What a binder needs to hold the arginine-centred face of S-adenosylhomocysteine hydrolase

What stands out on this surface? A single arginine close to the end of the target's chain, which three glutamates on the starting binder crowd around. The target is a bacterial S-adenosylhomocysteine hydrolase, and the sequence used may be only one domain of it. The binder is a minibinder of 85 residues with four helices. Every structure and every outcome below was computed, and none was measured in an experiment.

Target sequence: MTQKYYQNSFKFKALDRIRRMTANVVLREDIEDMGSPRQVSRCFKDLVQMGELVKIGYGIYAKAYVSETLNKPVIQGGFGQACKEALTKLGIQWEPGSAEQTYNAGLSTQVPVRTVVQLKSRFRGHLTYGNRKLIVEKGINAK
Starting binder sequence: MSKKEKKYLKVYDKVLKIMDNYAKTGNSKKAQDDMYKLLGGEFSEEQIELFTSYLINAQKKMPRKEFKKFLFEAVVKFYEQKEKQ

Folding the sequences together gives this model.
Amino acid sequence: MTQKYYQNSFKFKALDRIRRMTANVVLREDIEDMGSPRQVSRCFKDLVQMGELVKIGYGIYAKAYVSETLNKPVIQGGFGQACKEALTKLGIQWEPGSAEQTYNAGLSTQVPVRTVVQLKSRFRGHLTYGNRKLIVEKGINAK
Amino acid sequence: MSKKEKKYLKVYDKVLKIMDNYAKTGNSKKAQDDMYKLLGGEFSEEQIELFTSYLINAQKKMPRKEFKKFLFEAVVKFYEQKEKQ
Repeated sequence: MTQKYYQNSFKFKALDRIRRMTANVVLREDIEDMGSPRQVSRCFKDLVQMGELVKIGYGIYAKAYVSETLNKPVIQGGFGQACKEALTKLGIQWEPGSAEQTYNAGLSTQVPVRTVVQLKSRFRGHLTYGNRKLIVEKGINAK
Repeated sequence: MSKKEKKYLKVYDKVLKIMDNYAKTGNSKKAQDDMYKLLGGEFSEEQIELFTSYLINAQKKMPRKEFKKFLFEAVVKFYEQKEKQ
């Protein structure tokens, strides 16, 4: 009873913090100060089950909402932007993939059709959402 | 005008309306959902999401007159890339 009440209070406080964040990516460390490791892990599990978050990597989550057209959770801002934001929050140096860089320089109107980056520092994880994944084109992890 | 060009022009007109509304309201969730509705029968969710993000970023970089020219070409290229799949 008392522990159940405190865990529910923890979850509501954590969700309030998460909703006040301007970033769409939520790392485990963003709420680690709020409770024990078990409370934090249970909170993320509950928020994913509620459709407030989706998991895109180890300890890495993205804000989600239910699309009125698709009738299912989708990542706020899209999977591609969530991947880029996640890399930045983790302190990973990255650049857009070559096709996106060419577009940004005004040299092409080719539309990016996959989530691609070049890594300039080591990233030891994977970012996925269903059958989608972050693709590393060049840099330290390209192989 | 060819059948493909007539189709591209119709899609362009609808995408322009979606992007104009986004510029006015800042409502990215509505813009994304409208793009799913418009393109969902022809493109995957990921393709539509990337295209929407691409257009939002481009719209920030140029005045509307320039964006209209950019957008028509972007729609054509988006469909041409589909033809190669």

Where does the starting binder touch? The arginine is the target's Arg132. Binder Glu45 and Glu49, on helix 3, form salt bridges with it, and Glu46 packs against it. Glu45 also pairs with the target's Lys72. On helix 2, Lys29, Asp33 and Tyr36 meet the target around Tyr65, Ser67, Thr69, Leu70 and Val74. Further along, binder Leu50, Phe51, Tyr54, Phe78 and Gln81 cover a more greasy stretch from the target's Tyr103 to Arg114. This starting design is the first parent.

1. What happens when helix 3 gives up two acids in E46N and E49I, and helix 4 takes Q81R? In the parent, Glu46 hydrogen-bonds the target's Thr115 and lies on Arg132, Glu49 pairs with Arg132 and reaches the backbone of Phe79, and Gln81 hydrogen-bonds the backbone of Val111.
Prediction: the variant is expected to be a much weaker binder, so the parent stays. The model finds no reliable placement for any of the three new side chains. Losing two negative charges beside an arginine is a likely part of the cause, though the three substitutions are not separated.

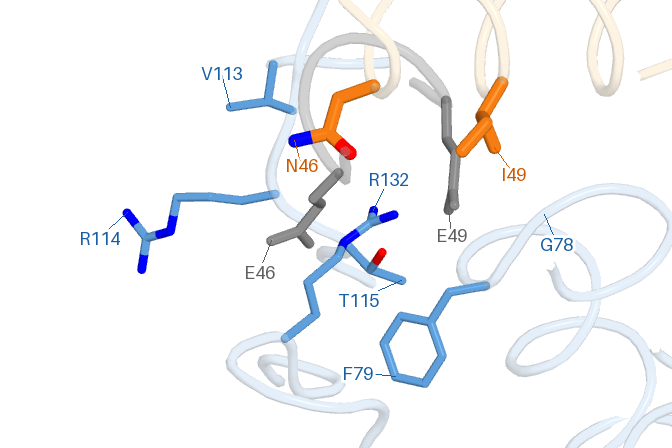
Close-up of E46N and E49I, with the old side chains gray, the new ones orange and target residues including Phe79, Thr115 and Arg132 blue. Dashes in these pictures mark polar contacts in a single prediction; the text goes by what most predictions agree on, which may be fewer bonds.

2. What does the hydroxyl of Tyr54 contribute? The substitution is Y54F, on helix 3. Tyr54 packs on the target's Tyr103 and Val111, and its side chain hydrogen-bonds the backbone of Thr109.
Prediction: the variant is expected to bind about as well as the parent, which is kept. Phe54 still covers Tyr103 and Val111 and now packs on Thr109 too. The kept aromatic contact probably offsets the lost hydrogen bond.

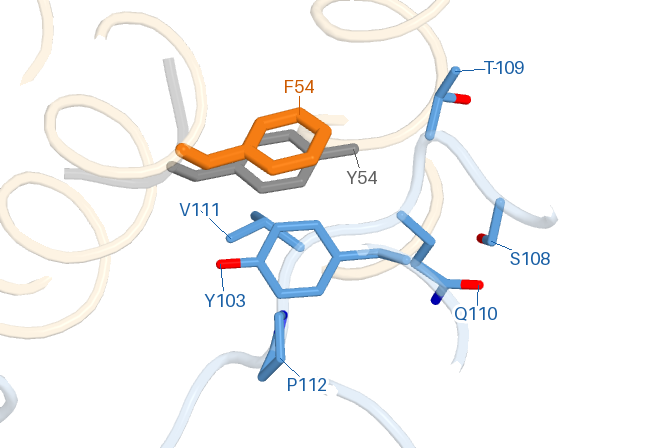
Close-up of Y54F beside the target's Tyr103, Thr109 and Val111.

3. How does a large aromatic ring fare at position 29? K29W changes a helix 2 lysine that packs on the target's Tyr65 and Gln76.
Prediction: this variant is expected to be a weaker binder, and the parent remains. Trp29 keeps both neighbours and adds a hydrogen bond to Gln76. Elsewhere, binder Glu46 gains a salt bridge with Arg132, but Asp33 loses its side-chain bond to the backbone of Thr69, and Tyr36 no longer packs on Thr69. The bulk of tryptophan may disturb these neighbours, but the contacts do not settle the matter.

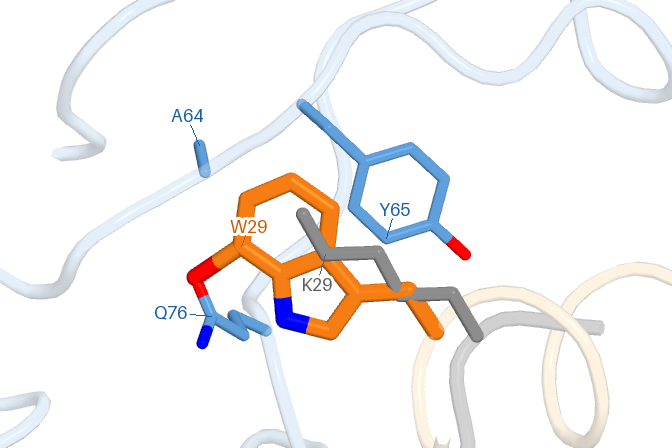
Close-up of K29W beside the target's Tyr65 and Gln76.

4. What if Y54F comes together with F70Y and Q81E, both on helix 4? Tyr54 has the contacts described above, Phe70 only grazes the target's Tyr103 and Thr109, and Gln81 hydrogen-bonds the backbone of Val111.
Prediction: the variant is expected to be a stronger binder, and it becomes the new parent. Phe54 packs on Glu100, Tyr103, Val111 and Pro112. Tyr70 hydrogen-bonds Tyr103 and packs on it and on Thr109, while Glu81 packs on Gln110 and Val113. Binder Lys77 also reaches Gln110. The added polar and aromatic contact with Tyr103 may help, but this variant alone cannot divide the credit.

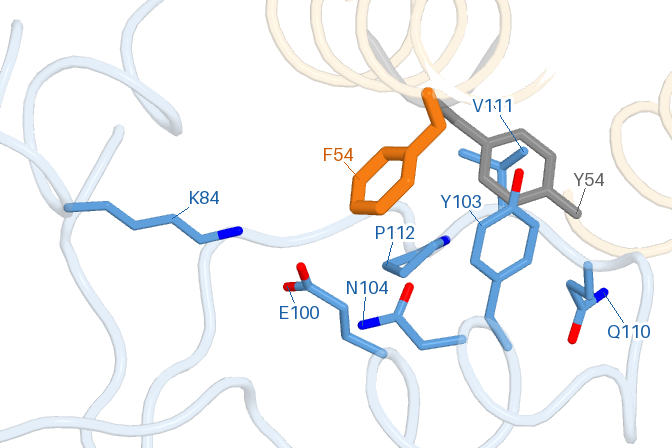
Close-up of Y54F beside the target's Glu100, Tyr103, Val111 and Pro112.

5. What follows from F51Y, F54I and E81S together? In the parent, Phe51 packs on the target's Val111, Phe54 covers Glu100, Tyr103, Val111 and Pro112, and Glu81 lies on Gln110 and Val113.
Prediction: a weaker binder is expected, and the parent holds its place. Tyr51 keeps Val111, and Ser81 hydrogen-bonds the backbones of Thr109 and Val111. Ile54, however, keeps only Tyr103, and binder Tyr70 loses its contacts with that same residue. The smaller, non-aromatic isoleucine probably covers less of the surface, though the three changes are not isolated.

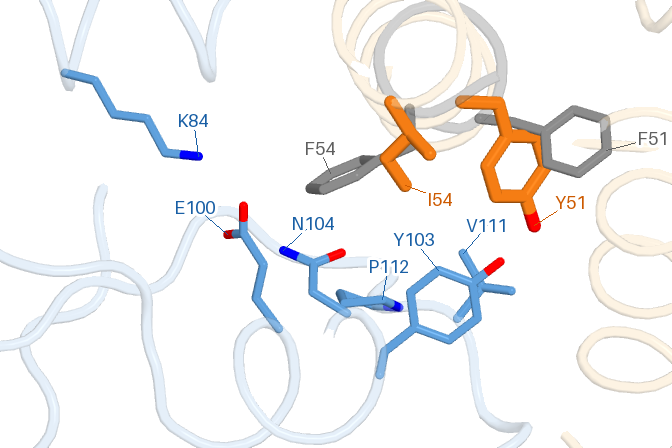
Close-up of F51Y and F54I beside the target's Glu100, Tyr103, Val111 and Pro112.

6. Does the hydroxyl at position 70 matter by itself? Y70F removes it from helix 4, where Tyr70 hydrogen-bonds the target's Tyr103 and packs on Tyr103 and Thr109.
Prediction: the variant is expected to be a weaker binder, and the parent is unchanged. Phe70 packs only on Thr109, and binder Phe54 loses its contact with Glu100. The missing hydroxyl, and the hydrogen bond that went with it, is the likely reason.

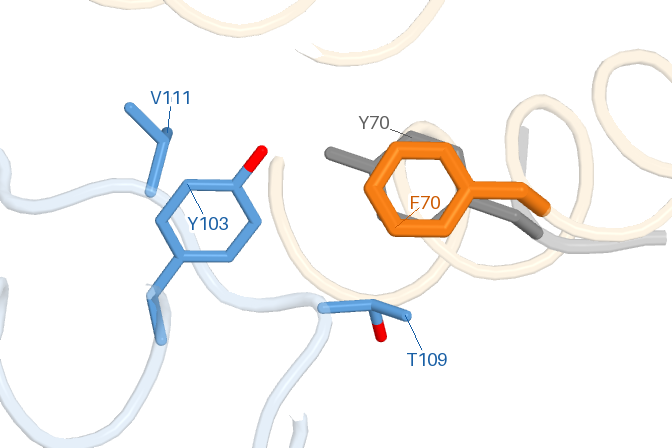
Close-up of Y70F beside the target's Tyr103, Thr109 and Val111.

7. What do K29M, E73S and A74N do as a set? Lys29 packs on the target's Tyr65, Glu73 on helix 4 packs on Thr109, and its neighbour Ala74 only brushes Thr109.
Prediction: the variant is expected to be a weaker binder, so the parent carries on. Met29 packs on Tyr65 and Gln76, and its backbone hydrogen-bonds Tyr65. Asn74 hydrogen-bonds Tyr103, but Ser73 holds no lasting contact, and binder Glu45 loses its salt bridge with Arg132. That lost charge pairing may weigh most, but which substitution is responsible remains open.

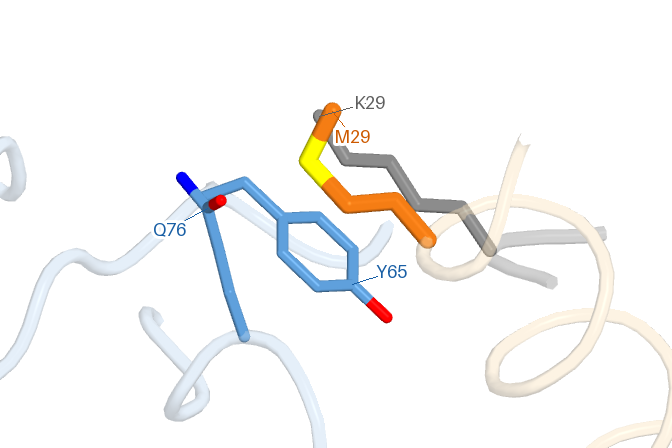
Close-up of K29M beside the target's Tyr65 and Gln76.

8. Should position 81 be charged or neutral? E81Q replaces a helix 4 glutamate that packs on the target's Gln110 and Val113.
Prediction: the variant is expected to be a stronger binder, and it takes over as the parent. Gln81 packs on the same two residues. With the contacts unchanged, the likely gain is that a neutral amide suits this uncharged patch better than a carboxylate does.

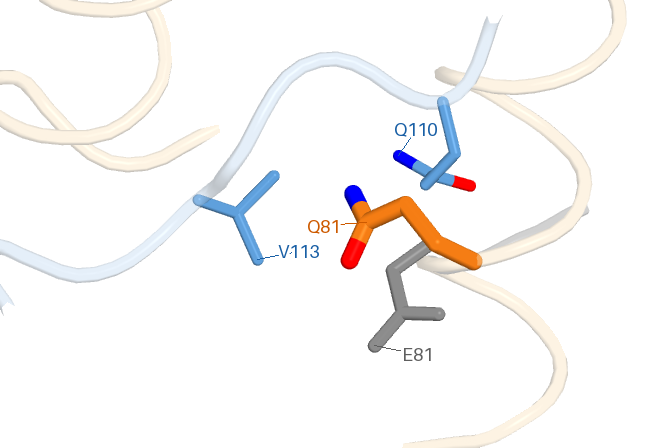
Close-up of E81Q beside the target's Gln110 and Val113.

9. Does a greasy residue on helix 1 change anything? E5L swaps a glutamate that has no lasting contact with the target.
Prediction: the variant is expected to bind about as well as the parent, which stays. Leu5 makes no lasting contact either, which fits the lack of effect.

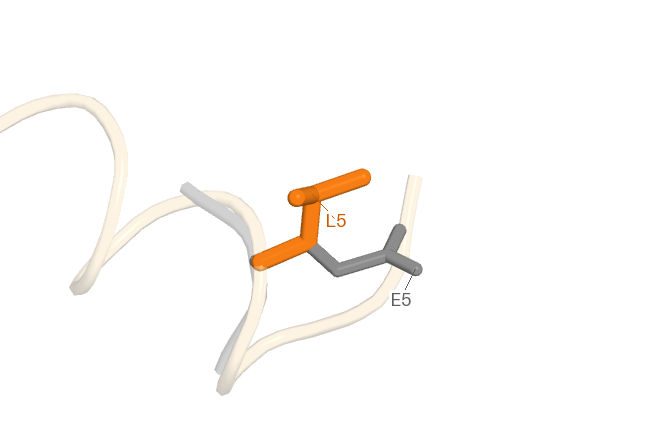
Close-up of E5L, with no target residue near enough to be drawn.

10. What becomes of the binder with M35G, E66K and Y70F combined? Met35 on helix 2 and Glu66 on helix 4 have no steady contact with the target, while Tyr70 hydrogen-bonds and packs on Tyr103 and also packs on Thr109.
Prediction: a much weaker binder is expected, and the parent is retained. Phe70 keeps only Thr109, and binder Phe54 loses Glu100 and Pro112. Binder Gln32 does gain hydrogen bonds to Tyr65 and to the backbone of the target's Ile75. The loss of contact with Tyr103 probably contributes, but the three substitutions are mixed here.

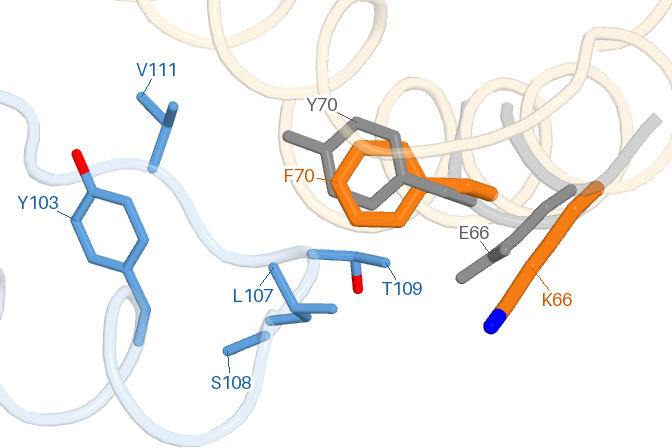
Close-up of E66K and Y70F beside the target's Tyr103, Thr109 and Val111.

11. What does M35G do alone? Met35 sits on helix 2 without touching the target steadily.
Prediction: the variant is expected to be neither clearly stronger nor clearly weaker, and the parent stands. Gly35 makes no contact. Binder Gln32 gains hydrogen bonds to Tyr65 and to the backbones of the target's Ile75 and Gly78, while the backbone of binder Asp33 loses its bond to Thr69. These shifts may roughly cancel.

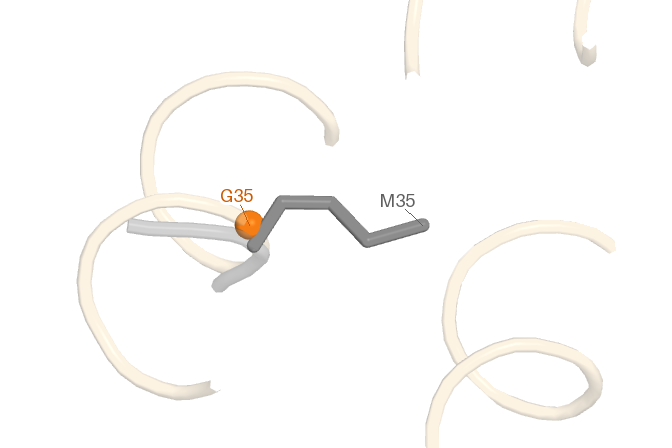
Close-up of M35G, with no target residue near enough to be drawn.

12. How do E5L, N57E and Y70F behave together? Glu5 on helix 1 and Asn57 on helix 3 lack lasting contacts, and Tyr70 has its usual hold on the target's Tyr103 and Thr109.
Prediction: this variant is expected to be a much weaker binder, leaving the parent in place. Leu5 and Glu57 still touch nothing steadily. Phe70 keeps Thr109 alone, and binder Phe54 gives up Glu100 and Pro112 while gaining Thr109. The lost hydroxyl at position 70 is a likely contributor, but the contacts do not explain the full size of the drop.

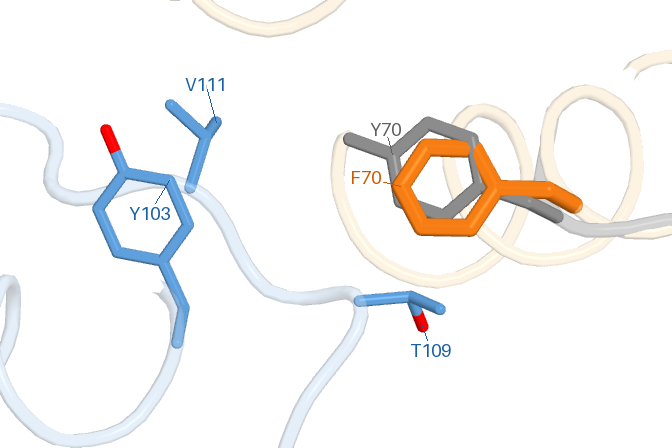
Close-up of Y70F beside the target's Tyr103, Thr109 and Val111.

13. What if position 70 keeps a hydroxyl but loses its ring? Y70S does this on helix 4, where Tyr70 bonds to and packs on the target's Tyr103 and packs on Thr109.
Prediction: the variant is expected to be a weaker binder, and the parent remains. Ser70 merely grazes Leu107. Binder Gln81 gains a hydrogen bond to the backbone of Val111, yet Phe54, Glu73 and Lys77 lose contacts with Glu100, Thr109 and Gln110 respectively. Serine is probably too small to replace the aromatic ring.

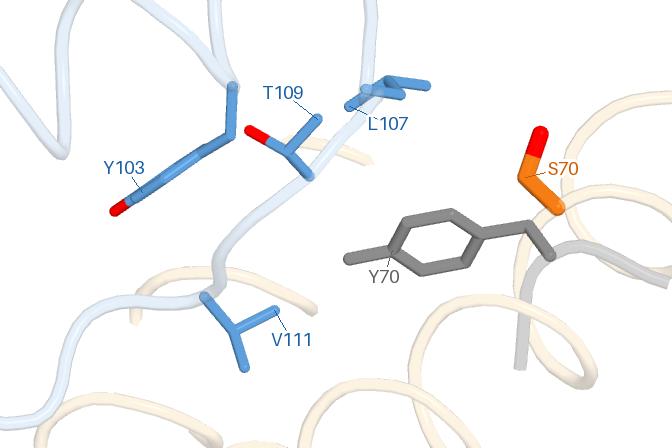
Close-up of Y70S beside the target's Tyr103, Leu107 and Thr109.

14. What does one negative charge do at position 32? Q32E changes a helix 2 glutamine that only just meets the target's Tyr65.
Prediction: the variant is expected to be a much weaker binder, so the parent is kept. Yet Glu32 hydrogen-bonds Tyr65 and the backbone of Gly77. Elsewhere, binder Glu45 loses its salt bridge with Arg132 while Glu46 gains one, and Glu46 drops its bond to Thr115. The new contacts do not explain the result; a cost of burying the added charge is one possibility.

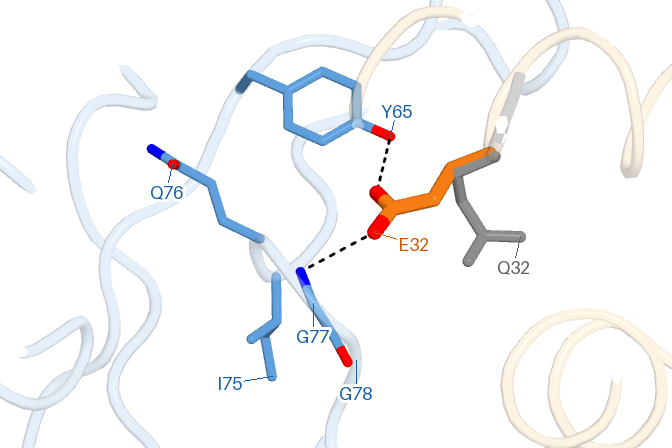
Close-up of Q32E beside the target's Tyr65, Gln76 and Gly77.

15. Does reversing a charge away from the interface matter? E66K does so on helix 4, where Glu66 has no lasting contact with the target.
Prediction: a weaker binder is expected, and the parent is unchanged. Lys66 makes no steady contact either, so the interface offers no explanation.

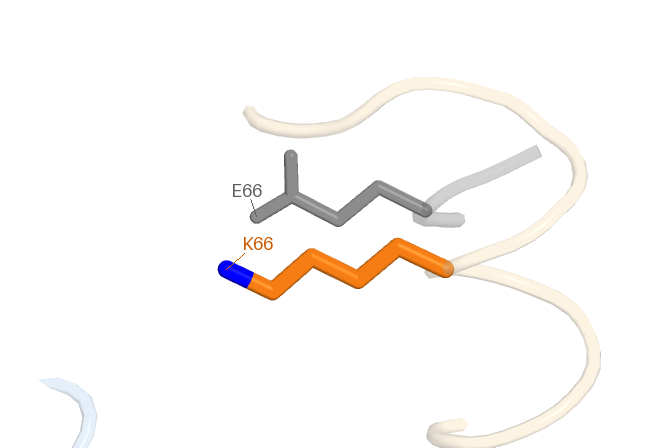
Close-up of E66K, with no target residue near enough to be drawn.

16. What do K37L, F51I and F54H produce together? Lys37 on helix 2 only skims the target's Thr69, Phe51 packs on Val111, and Phe54 covers Glu100, Tyr103, Val111 and Pro112.
Prediction: the variant is expected to be a much weaker binder, and the parent stays. Leu37 packs on Thr69, and His54 keeps all four of its neighbours, but Ile51 hardly reaches Val111. Binder Tyr70 and Glu73 both lose Thr109. A more polar ring at 54 and a smaller side chain at 51 may both cost something, though neither is tested alone.

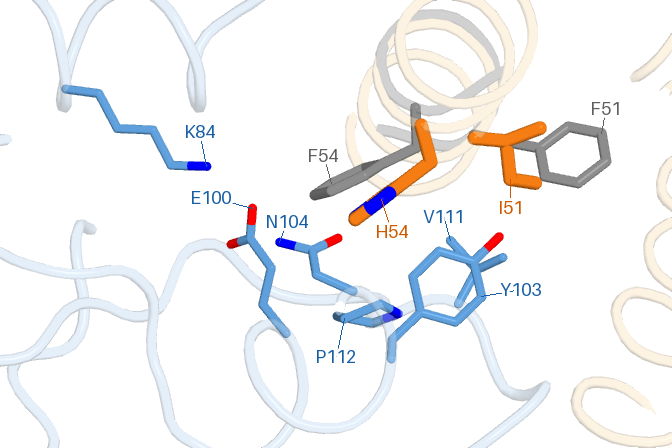
Close-up of F51I and F54H beside the target's Glu100, Tyr103, Val111 and Pro112.

17. What happens with Y36M, E45S and L50F? Tyr36 packs on the target's Thr69, Leu70 and Val74. Glu45 pairs with Lys72 and Arg132 and packs on Leu70, and Leu50 packs on Val113 and Arg114.
Prediction: the variant is expected to be a much weaker binder, and the parent is not replaced. The model cannot place the three new side chains with any confidence. Removing the acid that faces two basic residues is a plausible part of the reason, but the substitutions are not separated.

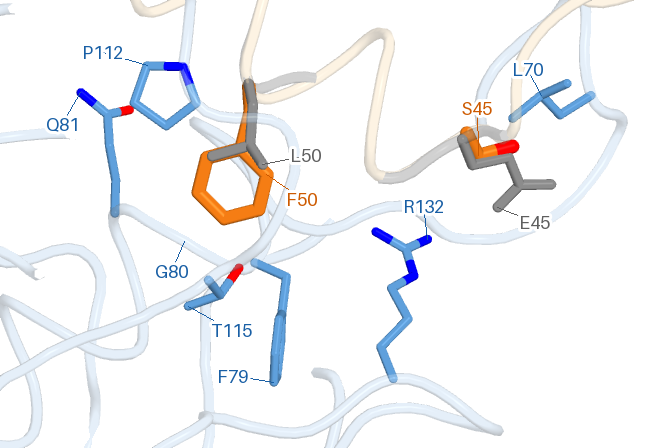
Close-up of E45S and L50F laid onto the earlier design's pose, beside the target's Leu70, Thr115 and Arg132.

Which design comes out best? It is the parent formed by E81Q. It differs from the starting binder by Y54F and F70Y, since position 81 has returned to glutamine, and it is expected to be a much stronger binder than the start.

Final binder sequence: MSKKEKKYLKVYDKVLKIMDNYAKTGNSKKAQDDMYKLLGGEFSEEQIELFTSFLINAQKKMPRKEFKKYLFEAVVKFYEQKEKQ

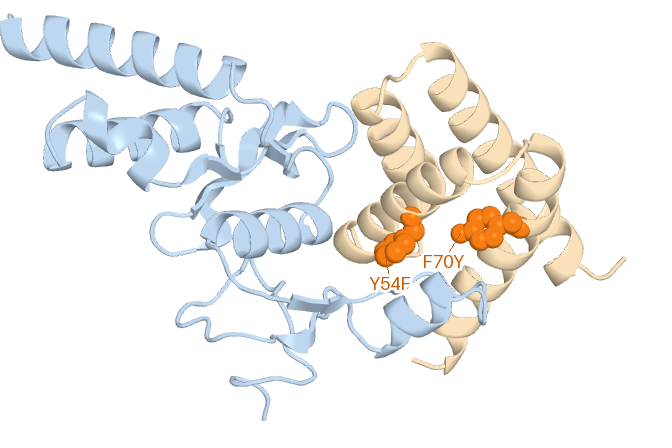
The whole final complex, with the target pale blue, the binder pale orange and the side chains that differ from the start shown as orange spheres.

What does this target want from a binder? The predictions favor three things.

First, they favor acids on helix 3 facing Arg132. Glu45, Glu46 and Glu49 do this work, with Glu45 also serving Lys72. Variants that replace them are expected to be much weaker, but always with other substitutions present.

Second, they favor aromatic side chains around Tyr103. Tyrosine at 70 has the clearest support, because losing either its hydroxyl or its ring is predicted to weaken binding. At 54, phenylalanine and tyrosine look alike when swapped alone, while isoleucine and histidine appear only in weaker combinations. Phenylalanine at 51 is likewise best kept, with less certainty.

Third, they favor neutral glutamine at 81 over glutamate, and at 32 much more strongly so. Lysine at 29 is preferred to tryptophan.

What should be avoided? Extra negative charge at 32 or 81, and the assumption that more hydrogen bonds mean a better binder, since Q32E gains them and is still predicted to be much weaker. Positions without contacts also deserve a check: E5L and M35G look neutral, but E66K is expected to weaken binding for reasons the interface does not show.